Student: The target is a DUF3343 domain-containing protein from an Oscillospiraceae bacterium: MKYYIAVFSSITFANRIKKKLENSPGYITLMHTPMQLSEKGCSYSLRFKEDKLNSVIETAKMMNIKIVSIYTEDNNKYIKIQ

The starting antibody Fv, numbered sequentially along each chain, is: VH: EVQLLESGGRLVQPGGSLTLSCAASGFTFSNYFMSWLRQAPGKGLEWVSGIMLSGSLTYYAASVKGRFTISRDNSKNTLYLQMNSLTADDTAVYYCAKIKPVGIWKIVFDYWGQGTLVTVSS VL: DIQMTQSPSTLSASVGDRVNITCRASQSIDSDLAWYQQKPGKAPKFLMYKASTLHTGVPSRFSGSGSGTEFTLTISSLQPDDFATYYCQHYKSQPLTFGQGTKVEIK

Predicted complex (target, then binder):
Amino acid sequence: MKYYIAVFSSITFANRIKKKLENSPGYITLMHTPMQLSEKGCSYSLRFKEDKLNSVIETAKMMNIKIVSIYTEDNNKYIKIQ
Amino acid sequence: EVQLLESGGRLVQPGGSLTLSCAASGFTFSNYFMSWLRQAPGKGLEWVSGIMLSGSLTYYAASVKGRFTISRDNSKNTLYLQMNSLTADDTAVYYCAKIKPVGIWKIVFDYWGQGTLVTVSS
Amino acid sequence: DIQMTQSPSTLSASVGDRVNITCRASQSIDSDLAWYQQKPGKAPKFLMYKASTLHTGVPSRFSGSGSGTEFTLTISSLQPDDFATYYCQHYKSQPLTFGQGTKVEIK
């Protein structure tokens, strides 16, 4: 129902997390960070539902990957939650 | 519908040990961090312990660290709390709780079990 | 550690009353605050997070406000189902702590 956008500083970081999580049930996809969310140039994001949020957080911690920010997404409107 | 069912609470003597279990259903258990909380009779709520998805990362309140061990078995949708070196201060109703992630390390407890009573007394 | 202090400890009210419960944090927690309702012999029920965001199914008579160190849970028109103990909980940092509770009882 509600989507989450987790922003990363590089495609390599985002893709490593996606690869770890893509064989589990549930929606997760790699995307270019929407322009209105990217203050420091090009960046990459993972888009997923709430049931993947803990997985993304844990995987990032275990791989020493920083999540730059997290937004909720509803009809192309973004609300920063961290 | 999300359901959490604690079991294993009973009377134990000081210095004793006890394992609590929590059976989970109605959600994908392996996708959610889980927690134990407790409430001494007539008292408020206290966070006890938390566990991440794989079970390799665990967190404890200072009052229980070194005595309690949280664990999970994702194949059985079950959360556990091993309690050792129990004292009267550990007397409480123990609750299993599902964590709603509201940000990185921003934790609230959206569903709770009914609780199981642990009494530590001679 | 961040300490949460609730006031009042006990509040007597009648059905239809507007009820305000205050929660104060020992240091700023931004808006990282949740509220729970607990009836005797029952588990706590999650009411809201982020100081004011209602959990699914919570009646609209419940509202929350505040940021920083002072927060308020408001019940706009108290119903029989609302007589309970209410707890605030911060999630700004570890360890997570709860307020001591506010019991709302029938006058």

Tutor: Every structure here is predicted, and every binding verdict is computed from those structures rather than measured.

Student: What happens with heavy-chain L53F, I99T and K100R?

Tutor: L53 rests against target N54, S55 and E58, I99 grazes target N54, and K100 forms a salt bridge with target E50. The mutant is expected to be a far weaker binder. It has no reliable placement, so contacts cannot identify the responsible change.

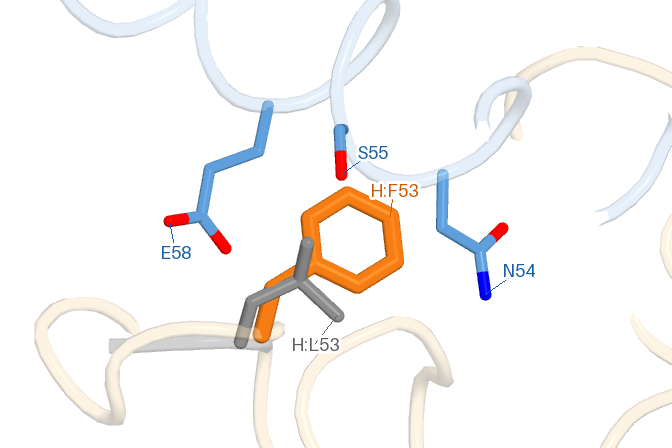
Heavy-chain L53F is overlaid on the earlier pose, with the old side chain gray, the new one orange, and target N54, S55 and E58 blue. Each close-up shows one of several predicted models, with close polar atoms joined by dashes; some don't hold up in repeat predictions, and the text doesn't count them.

Student: And heavy-chain Y32W and G103L with light-chain Y49E?

Tutor: Y32 lies against target D51, G103 brushes target I57 and Q82, and Y49 just reaches target K2. The combination is predicted to be harmful, and its pose is too uncertain to show why.

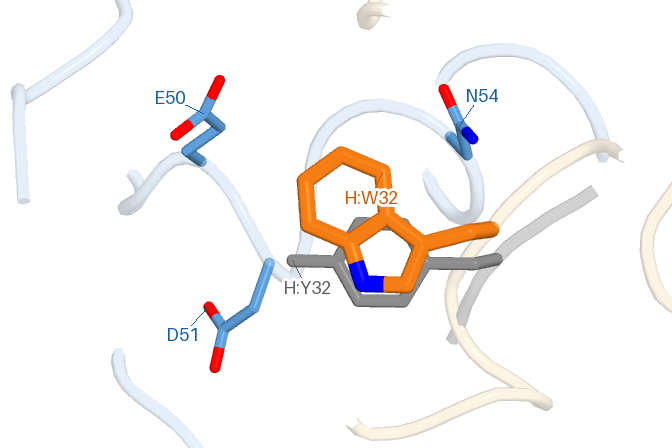
Heavy-chain Y32W appears with target E50, D51 and N54.

Student: What about heavy-chain Y59F and P101T?

Tutor: Y59 skims target K61, while P101 sits against target L53 and N54. A much weaker binder is expected, with no dependable pose. Threonine may suit this loop position poorly, but its effect is not isolated.

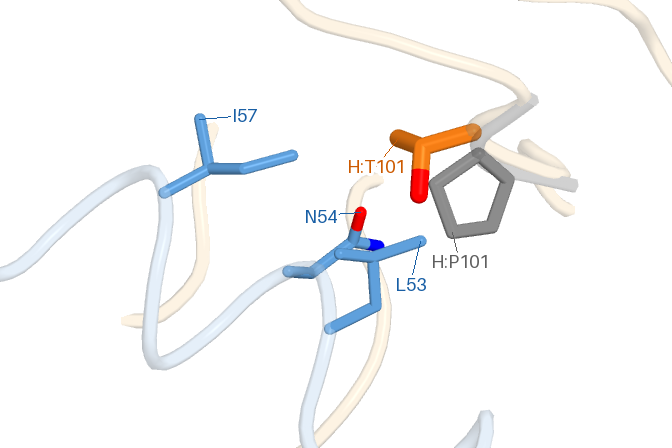
Heavy-chain P101T is overlaid on the earlier pose beside target L53, N54 and I57.

Student: How do heavy-chain P101Y, I104L and K106Y fare?

Tutor: P101 has those same contacts, and K106 leans on target Q82. I104 nestles among target I57, I67, I70 and Q82, its backbone hydrogen-bonding to Q82. These changes are predicted to be very harmful. No trustworthy pose emerges; together they may distort CDR-H3.

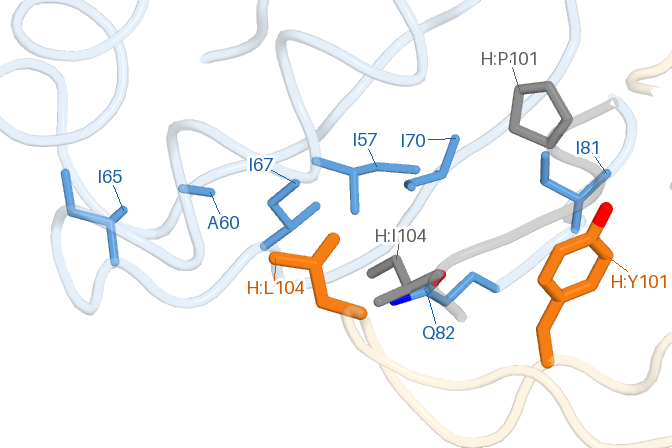
Heavy-chain I104L and P101Y are shown with target residues including I57, I67, I70 and Q82.

Student: What of heavy-chain L53I and W105F with light-chain H55Y?

Tutor: L53 contacts target N54, S55 and E58, W105 meets target I57 and K61, and H55 has no lasting contact. This mutant is expected to be a stronger binder and replaces the start as the reference, on which we build.

I53 keeps target N54 and S55 and its backbone hydrogen bond to E58, though it stops packing against E58. F105 retains tryptophan's partners, suggesting a smaller ring suffices, and Y55 still lacks steady contact. No single change can take the credit.

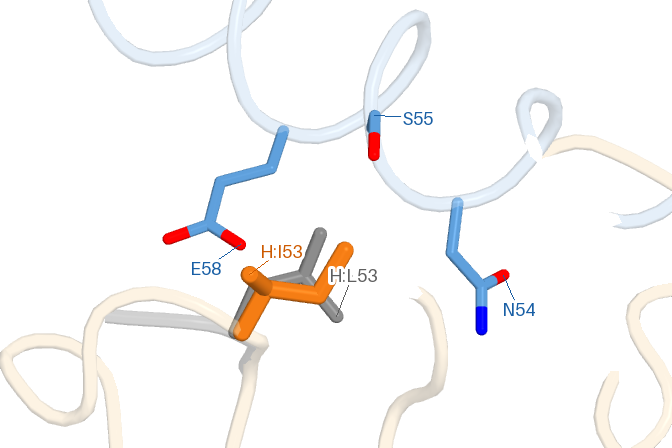
Heavy-chain L53I is drawn beside target N54, S55 and E58.

Student: And heavy-chain P101L alone?

Tutor: In the reference, P101 touches target E50, L53 and N54. The change is predicted to be helpful and is carried forward. Leucine packs only against target N54, so the contacts do not explain the gain. Perhaps releasing proline's backbone constraint helps, provided the replacement has a suitable shape.

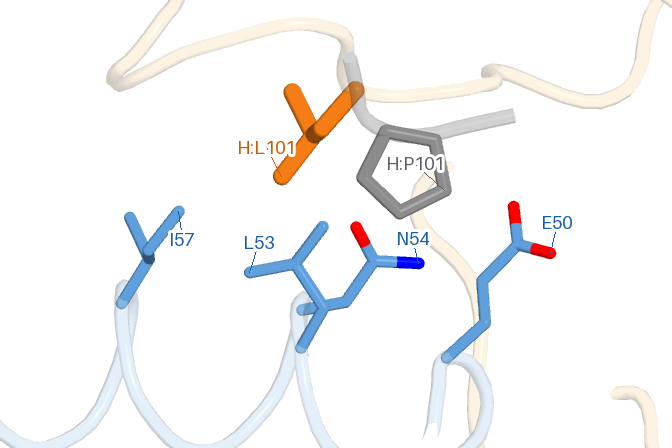
Heavy-chain P101L appears with target E50, L53, N54 and I57.

Student: What do heavy-chain Y32F, S54I and I104L do?

Tutor: Y32 now only grazes target E50, D51 and N54. S54 hydrogen-bonds to target E58 through both backbone and side chain, and I104 contacts target I67, I70 and Q82. The result is expected to be a weaker binder.

F32 remains peripheral. I54 lies against target S55, E58 and M62 but loses the side-chain bond, although heavy-chain G55 adds a backbone bond to E58. L104 trades target I67 and I70 for I57. Either loss could matter.

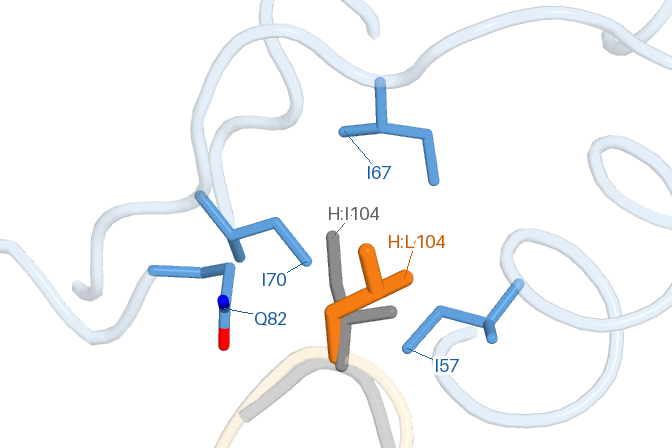
Heavy-chain I104L is shown with target I57, I67, I70 and Q82.

Student: How about heavy-chain N31H, M52F and G103Q?

Tutor: N31 brushes target D51 and N54, M52 rests on target E58, and G103 skims target I57, I81 and Q82. The set is predicted to be strongly harmful. Yet F52 keeps its contact, H31's backbone bonds to target N54, and Q103 bonds to the backbone of target I81. Added bulk may cost more than those hydrogen bonds return.

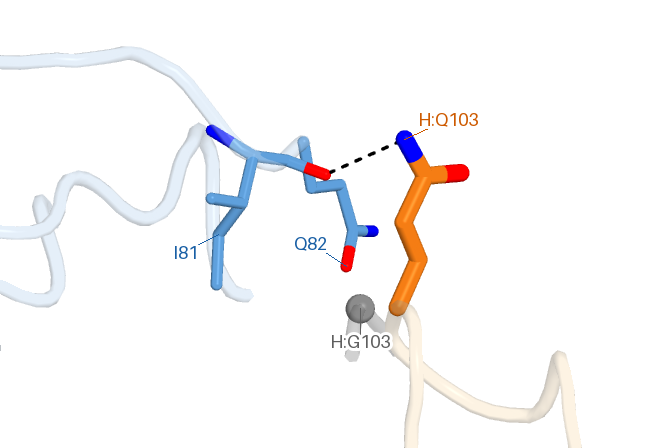
Heavy-chain G103Q is drawn with target I81 and Q82.

Student: And heavy-chain I53L with G103R?

Tutor: I53 packs against target N54 and S55, while G103 has the same faint contacts. This is expected to be a far weaker binder, without a reliable pose. Leucine allowed a defined interface in the starting design, so arginine is the likelier culprit.

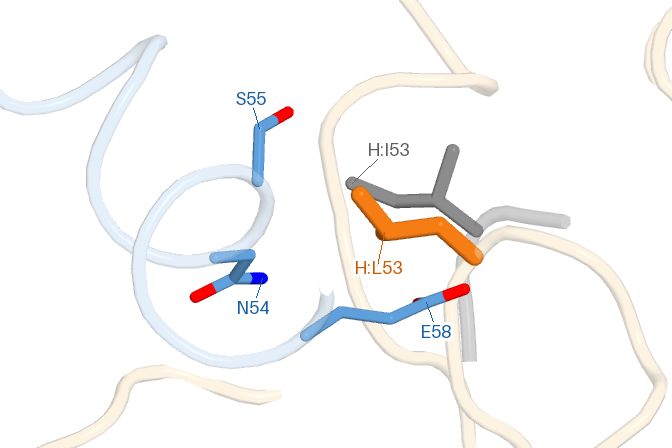
Heavy-chain I53L appears beside target N54, S55 and E58.

Student: What does heavy-chain S54H do?

Tutor: S54 donates hydrogen bonds to target E58. The change is predicted to be harmless but brings no gain, so the reference stays. Histidine preserves the bonds and adds packing against E58, while heavy-chain L57 reaches target M62. Offering the carboxylate a donor seems more important than size here.

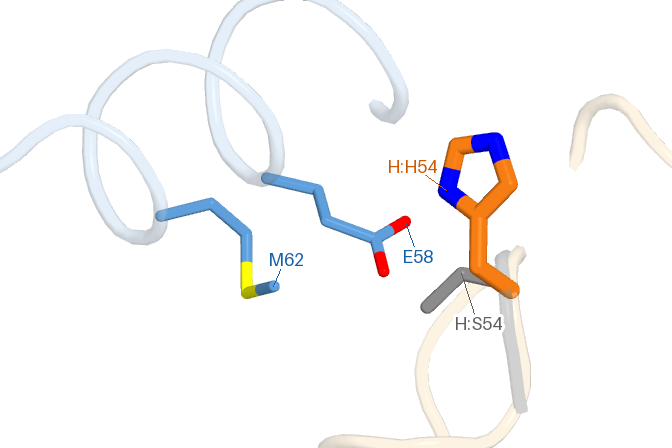
Heavy-chain S54H is shown with target E58 and M62.

Student: And heavy-chain G103I by itself?

Tutor: Glycine lightly touches target I57, I81 and Q82. Replacing it is predicted to be very harmful. Isoleucine presses against target I81 and Q82, and despite extra packing elsewhere, heavy-chain I104 loses its backbone bond to Q82. The loop probably needs glycine's small size or backbone freedom, which fits the mutants carrying leucine, glutamine and arginine there.

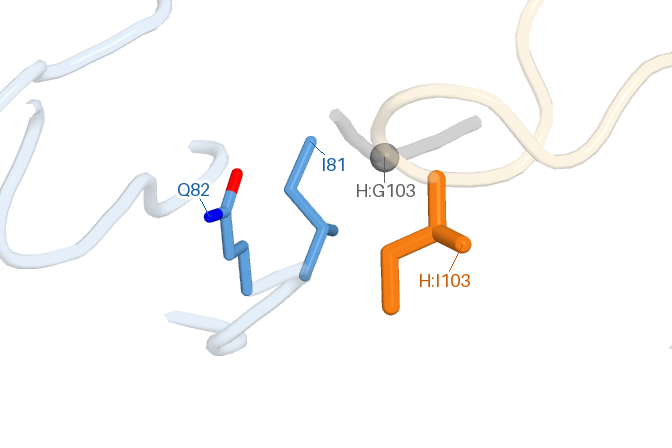
Heavy-chain G103I is drawn beside target I81 and Q82.

Student: What about heavy-chain I53D, S54R and I104Y?

Tutor: I53 and S54 engage target N54, S55 and E58, and I104 fits against target I67, I70 and Q82. A much weaker binder is expected. Without a credible pose, the reasons are guesses: aspartate may repel target E58, and tyrosine may crowd the target's isoleucines.

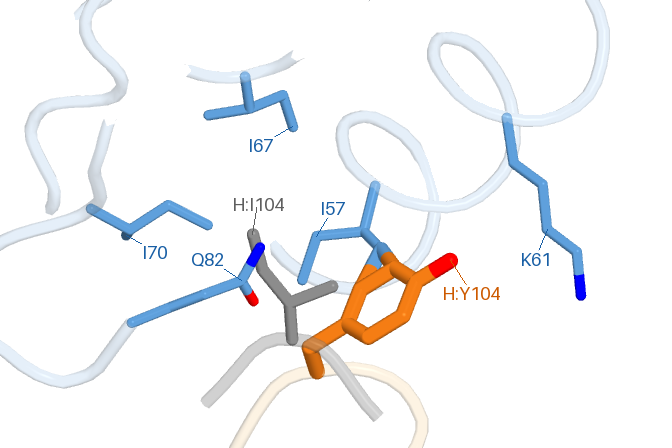
Heavy-chain I104Y appears with target I57, K61, I67, I70 and Q82.

Student: How do heavy-chain F33I and L101I fare?

Tutor: F33 covers target N54 and E58, and L101 also meets N54. The pair is predicted to be severely harmful, leaving the placement uncertain. Losing a flat ring, or branching nearer the backbone, could spoil the fit against this target helix.

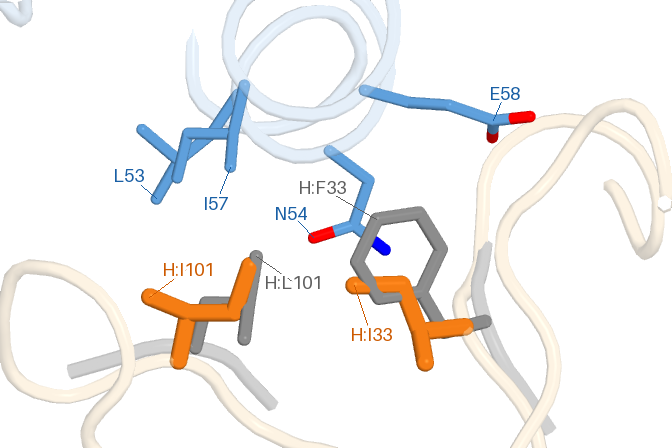
Heavy-chain L101I and F33I are shown with target L53, N54, I57 and E58.

Student: And heavy-chain V102A?

Tutor: V102 scarcely reaches target I81. Trimming it is predicted to be harmless, and the reference is unchanged. Alanine keeps that faint contact, while heavy-chain I104 picks up target I57. The valine side chain apparently contributes little.

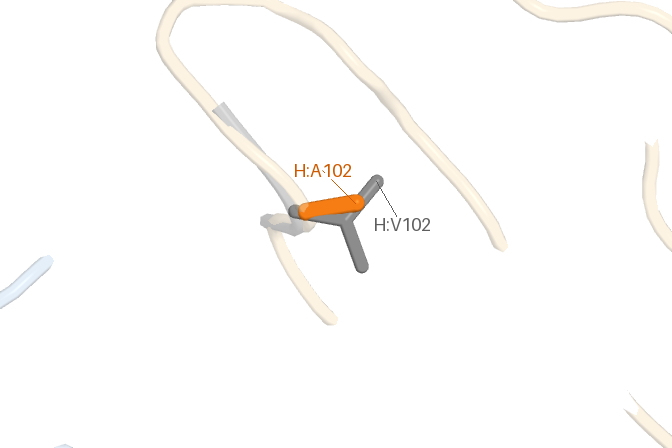
Heavy-chain V102A is shown with no target residue near enough to draw.

Student: What happens with heavy-chain I53S?

Tutor: I53 lies against target N54 and S55, with a backbone bond to E58. The mutant is expected to be a far weaker binder. Serine keeps the bond but loses the packing, and new contacts from heavy-chain S56 to target E58 and M62 do not compensate. This position seems to need a suitably shaped nonpolar side chain.

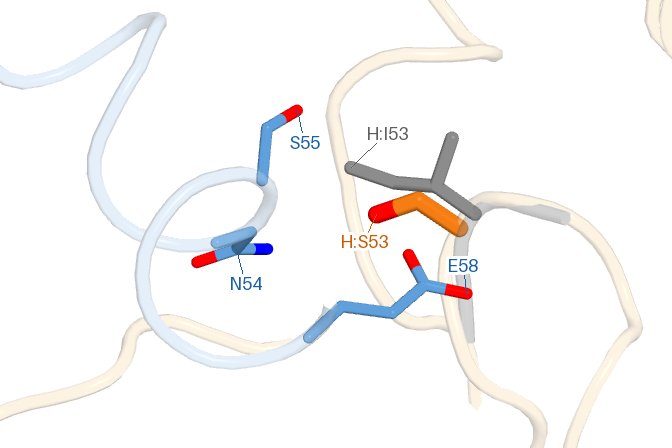
Heavy-chain I53S is drawn with target N54, S55 and E58.

Student: What about heavy-chain M52G and I107F?

Tutor: M52 rests on target E58, and I107 has no persistent target contact. The pair is predicted to be helpful and becomes the reference.

G52 only grazes target E58, and F107 makes no steady contact. Heavy-chain S56 gains target M62 and heavy-chain L57 gains target E58 and M62, while heavy-chain I53 loses its packing against target N54. Removing methionine may let CDR-H2 settle differently on the helix, though F107 could contribute indirectly.

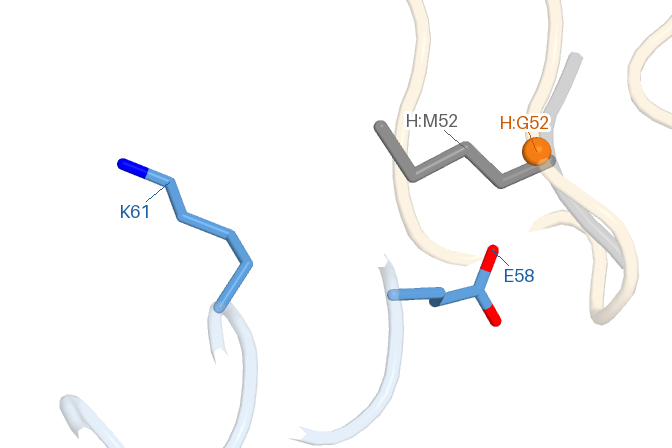
Heavy-chain M52G appears beside target E58 and K61.

Student: Which design is best overall?

Tutor: This reference, expected to be a far stronger binder than the start, with a confidently modelled interface. It carries heavy-chain M52G, L53I, P101L, W105F and I107F, plus light-chain H55Y: VH: EVQLLESGGRLVQPGGSLTLSCAASGFTFSNYFMSWLRQAPGKGLEWVSGIGISGSLTYYAASVKGRFTISRDNSKNTLYLQMNSLTADDTAVYYCAKIKLVGIFKFVFDYWGQGTLVTVSS VL: DIQMTQSPSTLSASVGDRVNITCRASQSIDSDLAWYQQKPGKAPKFLMYKASTLYTGVPSRFSGSGSGTEFTLTISSLQPDDFATYYCQHYKSQPLTFGQGTKVEIK

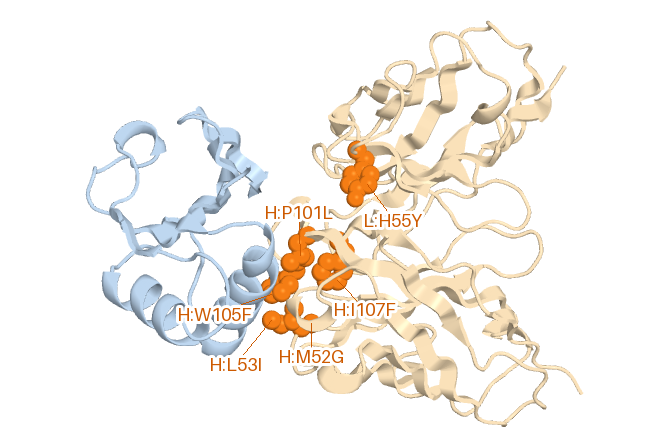
The whole final complex shows the target in pale blue, the binder in pale orange and side chains differing from the start as orange spheres.

Student: So what does this target want from a binder?

Tutor: The predictions favor a heavy-chain interface combining polar anchors with closely fitted nonpolar groups. K100 supplies a positive charge for target E50. Target E58 takes backbone hydrogen bonds from heavy-chain positions 53 and 54, plus a side-chain donor at 54, either serine or histidine.

Along the target helix, the favored heavy-chain residues are aromatic F33 and F105 and aliphatic I53, L57 and L101. Heavy-chain I104 reaches the hydrophobic patch of target I57, I67 and I70 while bonding to target Q82. Glycine is favored at heavy-chain 103, and at 52 when accompanied by F107.

The predictions argue most directly against bulk at heavy-chain 103 and a small polar residue at 53. Replacing heavy-chain F33 or I104 also looks risky, though that evidence comes only from combined changes.